An isoleucine near the C terminus of ribonuclease H from Bacillales lies where the two halves of a binding site meet. Its backbone belongs to a strand with which a binder can pair, and its side chain borders a largely nonpolar patch on a neighboring helix.

The target sequence: MLEIYIDGATLGENGKSAASFIAKNKHVCIEGYTYIGEASNHEAEFHALLFALTTLKDNYQSEILSIRSDSQIVVDTVEKAYTKNSTFLKYYDAIKELMGYFPHVFIKWIPDKENKRADALARKGLLTETTVIQSCS

The starting design, an 82-residue minibinder: QNHPFKYGVLKTKKNTYTLYFKDGKFKLKAGKEIKIVDVKMLKNDIAILKLKGYKPLKFKQDPLFSPMTNVTLALARILKNQ

All structures and binding outcomes here are computational estimates, and none has been measured.

That isoleucine is the target's Ile133. Val9 and Lys11, on the binder's first strand, make backbone hydrogen bonds along the target's Thr131, Ile133 and Ser135. The binder's Leu64, Phe65 and Leu73 cover the target helix that carries Leu50, Phe51 and Thr54. Each mutant is compared with the reference, the best design so far, which at first is the starting design.

The L73H mutant is dropped, as it is predicted to bind the target worse. Leu73, on the binder's helix, rests against the target's Phe51, Thr54, Thr55 and Ile133. Histidine adds a hydrogen bond to Thr55 but loses Ile133. The new bond probably does not repay the cost of placing a polar ring in greasy surroundings.

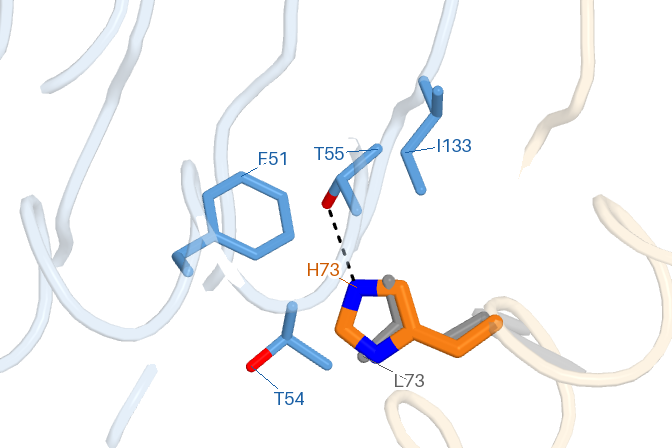
L73H beside target Phe51, Thr54, Thr55 and Ile133, with the old side chain in gray, the new one in orange and the target's residues in blue. Dashes in these pictures mark polar contacts in a single prediction; the text follows the consensus of the predictions, so the two can differ.

G8E appears highly detrimental to predicted binding. Gly8, in the binder's pairing strand, only grazes the target's Thr131. With glutamate there, the binder cannot be placed reliably on the target. A plausible reading is that the position lacks room for a long, charged side chain.

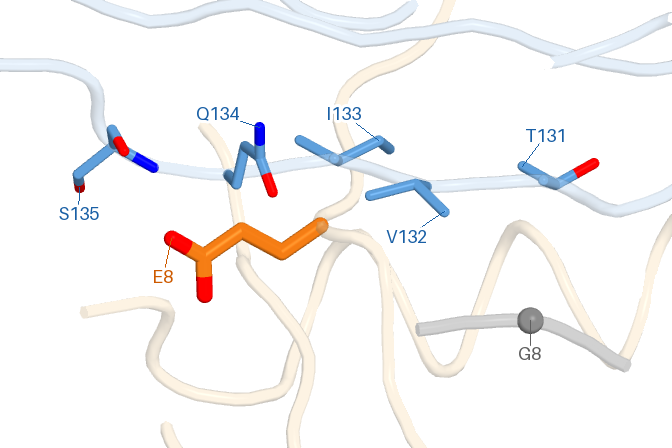
G8E laid onto the reference pose, with the target's Thr131 through Ser135.

L64H seems to leave predicted affinity intact, and the reference keeps leucine. In a binder loop, Leu64 touches the target's Leu50, Lys90 and Tyr91 and hydrogen-bonds through its backbone to His47. Histidine retains only Leu50 and Tyr91, which suggests that covering these is enough.

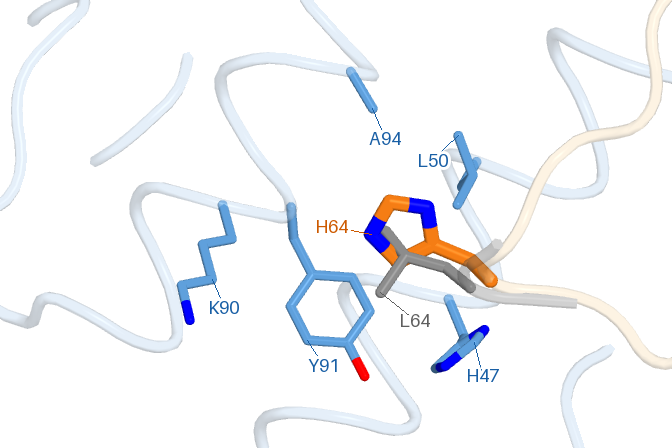
L64H among target His47, Leu50, Lys90, Tyr91 and Ala94.

The R77L mutant is dropped, with far worse binding predicted. Arg77, on the binder's helix, forms a salt bridge with the target's Asp58, despite the like charge of the target's Lys57 nearby. Leucine cannot pair with a carboxylate, and the mutant has no dependable binding geometry, so the salt bridge is likely an anchor.

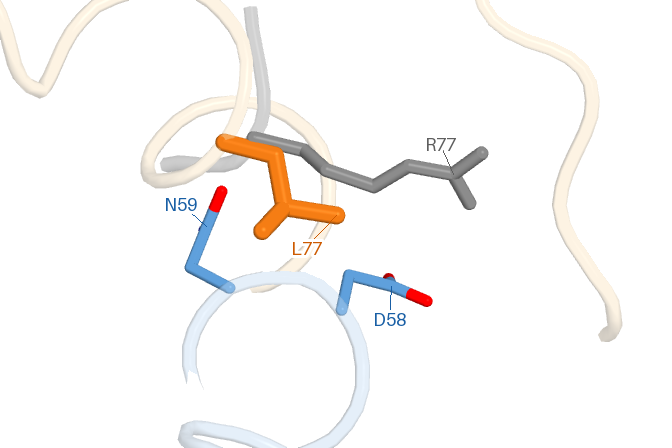
R77L with target Asp58 and Asn59.

K11N appears detrimental to computed binding. Asparagine preserves the binder strand's backbone bonds to the target's Ile133 and Ser135, still lies against Gln134, and even adds a hydrogen bond to it. These contacts do not explain the loss, although asparagine's generally poor fit to strands may contribute.

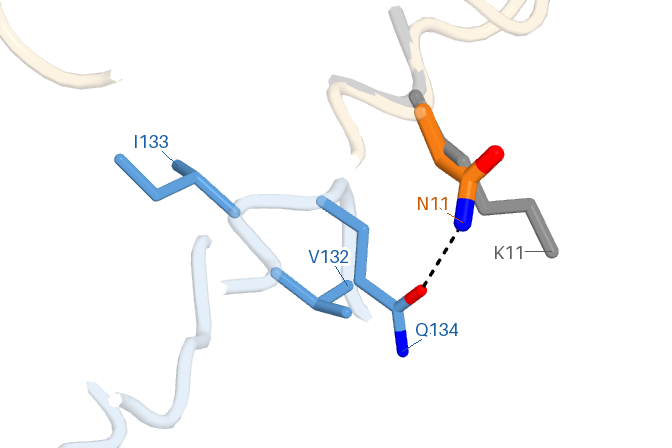
K11N alongside target Val132, Ile133 and Gln134.

D62G seems to leave modelled affinity unchanged and is not carried forward. Asp62, in a binder loop, brushes the target's Leu50 and Ala94, while glycine makes no lasting contact. The aspartate apparently adds little to the interface.

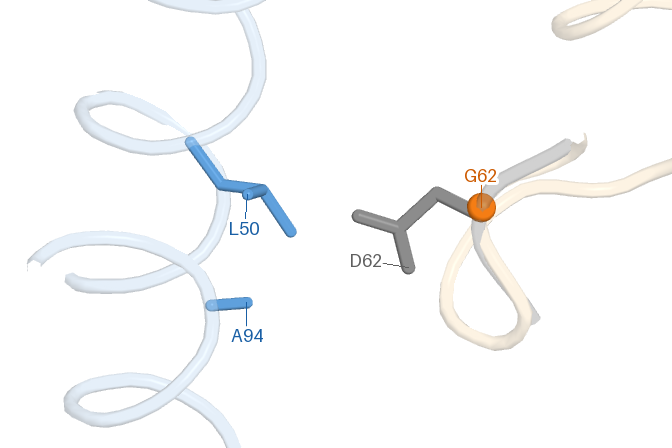
D62G near target Leu50 and Ala94.

The L73I mutant is a keeper: it is predicted to bind better and becomes the reference. Isoleucine stays against the target's Phe51 and Thr54 but, in this model, gives up Thr55 and Ile133. Meanwhile the binder's Ala76 reaches the target's Ile133, and its Thr69 settles against the target's Thr34. The differently branched side chain may let the whole helix seat better.

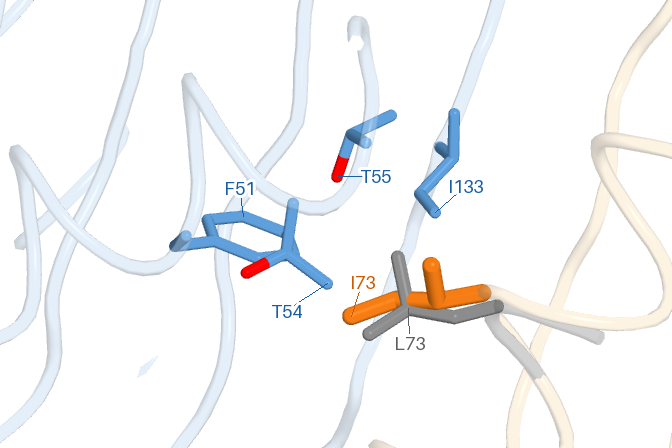
L73I with target Phe51, Thr54, Thr55 and Ile133.

F5P appears beneficial to predicted binding and joins the reference. Phe5, in the binder's N-terminal loop, covers the target's Tyr35, Ile36 and Gly37 in the starting design, but once Ile73 is present it merely skims Glu129. Proline nestles against the target's Tyr35, Thr130 and Thr131, and the binder's Lys6 regains a backbone hydrogen bond with the target's Glu129. Proline restricts backbone rotation, so it may hold the loop in a shape suited to pairing.

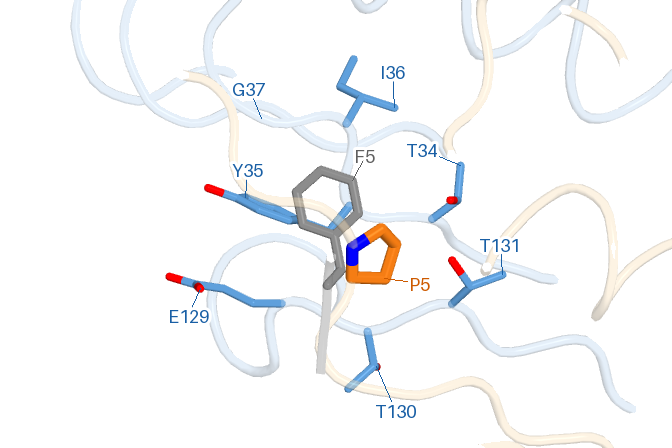
F5P with the target's Thr34 through Gly37 and Glu129 through Thr131.

K80L seems to enhance predicted affinity, and it too is carried forward. Lys80, near the end of the binder's helix, leans on the target's Asn59. Leucine instead meets the target's Ile30, Ile133 and Gln134, while the backbone of the binder's Arg77 gains a hydrogen bond to Asn59. Burying more nonpolar surface is a likely source of the gain.

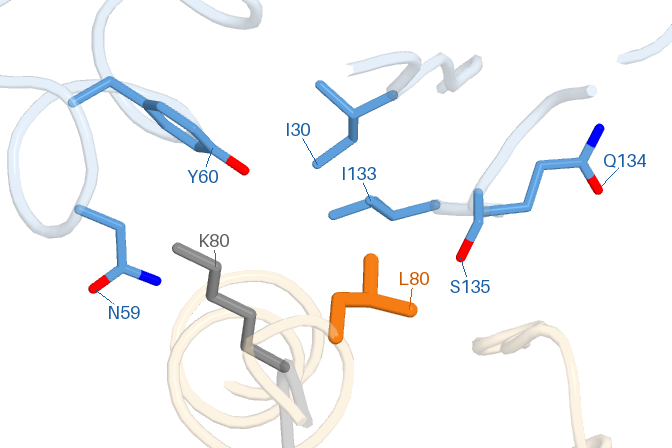
K80L among target Ile30, Asn59, Tyr60, Ile133, Gln134 and Ser135.

The K6N mutant is dropped because it is expected to bind worse. The binder's Lys6 lies along the target's Glu129 and bonds to it backbone to backbone. Asparagine holds no persistent contact, and the backbone bond between the binder's Tyr7 and the target's Thr131 goes too. Changing a side chain can thus cost main-chain bonds, perhaps by altering the loop's preferred shape.

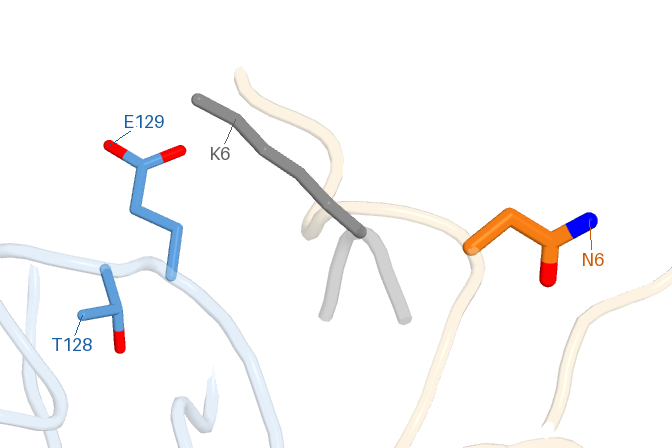
K6N beside target Thr128 and Glu129.

L10F appears strongly detrimental to modelled binding. At this position on the binder's strand, leucine and phenylalanine alike make only glancing contact with the target's Ile133. The binder's Ile73, which reaches Ile133 in the current reference, loses it in the mutant. The ring may disturb how strand and helix fit together, but the contacts hardly account for so large a fall.

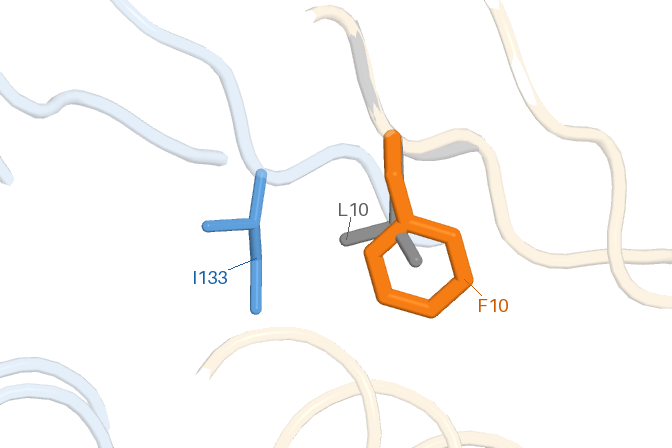
L10F next to target Ile133.

T72I seems to leave expected affinity intact, so threonine stays. Either residue on the binder's helix contacts the target's Thr131 and Ile133, though in the mutant the binder's Ile73 and Leu80 both lose Ile133. Any benefit of the greasier side chain may be offset by those losses.

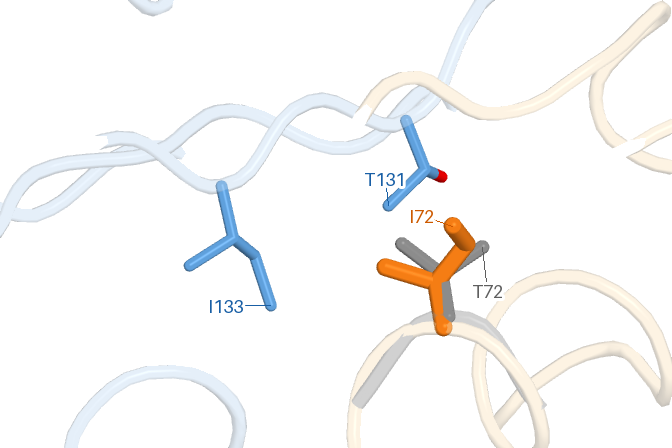
T72I with target Thr131 and Ile133.

The D62Y mutant is dropped, being predicted to bind far worse. The binder's Asp62 now sits against the target's Leu50, and with tyrosine no trustworthy complex emerges. Since glycine is tolerated in an earlier reference, added bulk is a likelier cause than the missing negative charge.

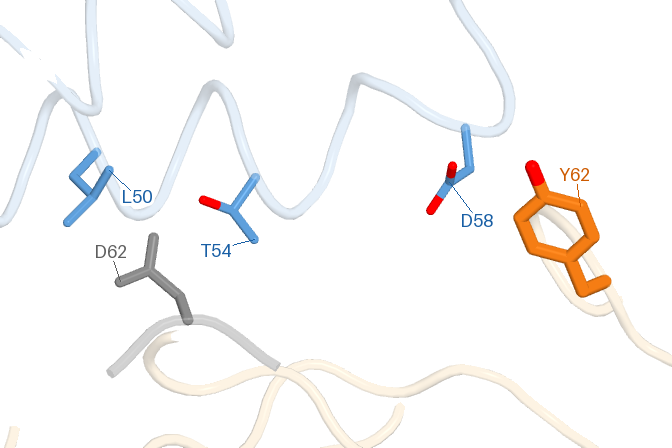
D62Y laid onto the reference pose, with target Leu50, Thr54 and Asp58.

I73Y appears severely detrimental to predicted binding. Tyrosine touches the target's Phe51, Thr54 and Ile133, as isoleucine does, and adds Thr55. However, the binder's Phe65 loses the target's Thr54, and its Thr72 and Ala76 lose Ile133. The large ring probably props the surfaces apart, gaining contact at its neighbors' expense.

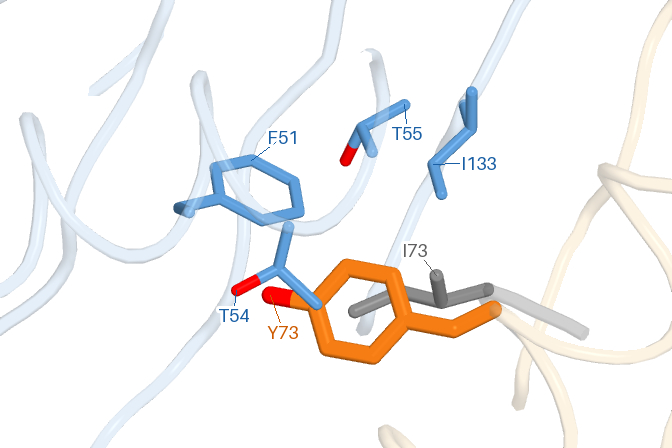
I73Y with target Phe51, Thr54, Thr55 and Ile133.

Y7K seems to enhance computed affinity, and the mutant becomes the reference. In the binder's N-terminal loop, lysine does what tyrosine does, lying against the target's Thr130 and pairing its backbone with Thr131. Elsewhere contacts are only lost, including a salt bridge from the binder's Lys60 to the target's Glu97, so they leave the gain unexplained. Attraction to the target's nearby Glu129 is one possibility.

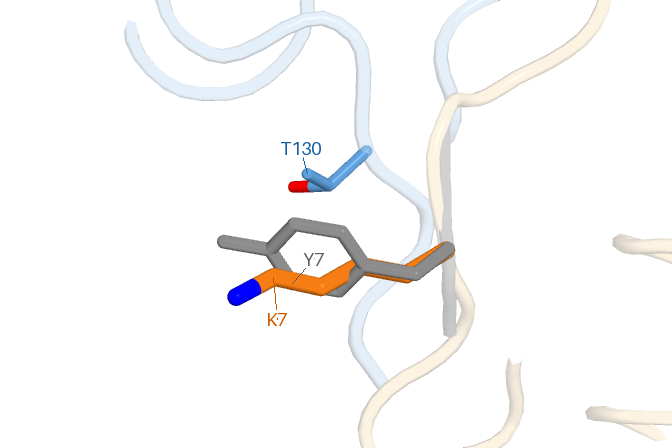
Y7K beside target Thr130.

The D62R mutant is dropped, as its modelled binding is far worse. Where the binder's Asp62 rests on the target's Leu50, arginine leaves the binder without a convincing placement. Arginine and tyrosine differ in charge but are both large, which again points to limited space.

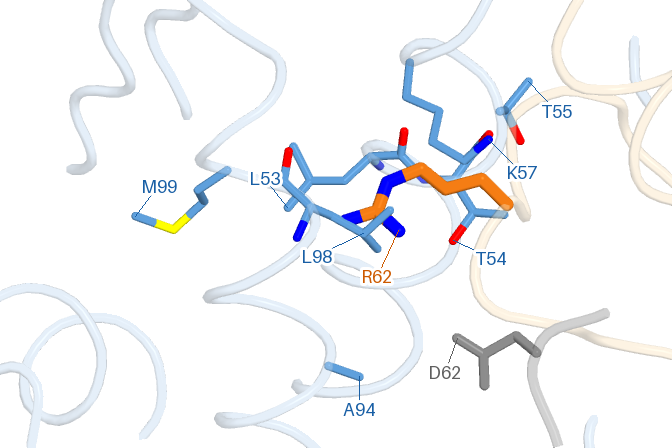
D62R laid onto the reference pose, with target Leu53, Thr54, Thr55, Lys57, Ala94, Leu98 and Met99.

L10I appears inconsequential for predicted binding, and leucine remains. The binder's Leu10 now sits against the target's Ile133, which isoleucine only just reaches. Elsewhere, the binder's Lys60 and Phe65 recover the target's Glu97 and Thr54 respectively, while its Leu80 loses the target's Gln134. The position seems to accept an aliphatic side chain of the same size much more readily than an aromatic ring.

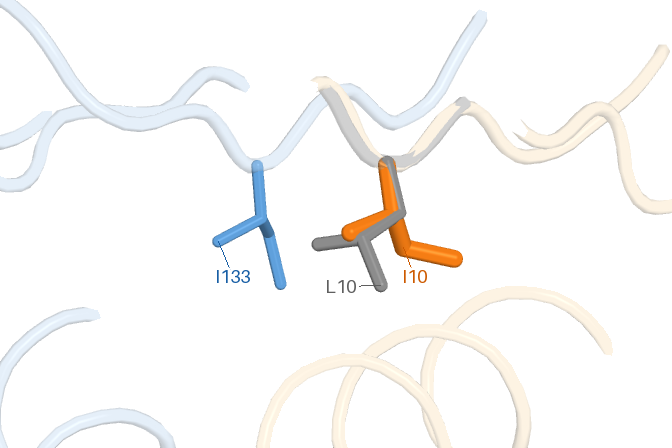
L10I next to target Ile133.

The best design of the series carries F5P, Y7K, L73I and K80L. It is predicted to bind far better than the starting design, and its interface is modelled with confidence.

Its sequence: QNHPPKKGVLKTKKNTYTLYFKDGKFKLKAGKEIKIVDVKMLKNDIAILKLKGYKPLKFKQDPLFSPMTNVTIALARILLNQ

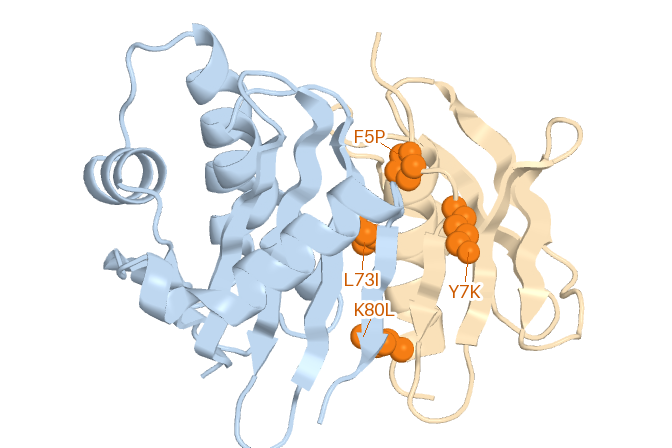
The whole final complex, with the target in pale blue, the binder in pale orange and the side chains that differ from the start as orange spheres.

The predictions favor a binder that pairs its backbone with the target from Glu129 to Ser135, using binder positions 6, 7, 9 and 11. Along this stretch they prefer proline to phenylalanine at 5, lysine to tyrosine at 7, and lysine to asparagine at 6 and 11. They also favor keeping glycine at 8 and leucine or isoleucine at 10, and they strongly disfavor glutamate at the former and phenylalanine at the latter.

Over the rest of the site, the predictions favor nonpolar side chains that fit closely, supported by a few polar links. The binder's Leu64 and Phe65 cover the region around the target's Leu50, isoleucine at 73 fits against the target's Phe51, Thr54 and Ile133, and leucine at 80 reaches the target's Ile30. Arginine at 77 supplies the salt bridge to the target's Asp58, and the binder's Thr69, untested here, hydrogen-bonds to the target's Thr34 and Thr131. Binder positions 64 and 72 allow some variation. The changes to avoid, by these predictions, are a large side chain at 62, a polar or bulky ring at 73, and the loss of the salt bridge at 77.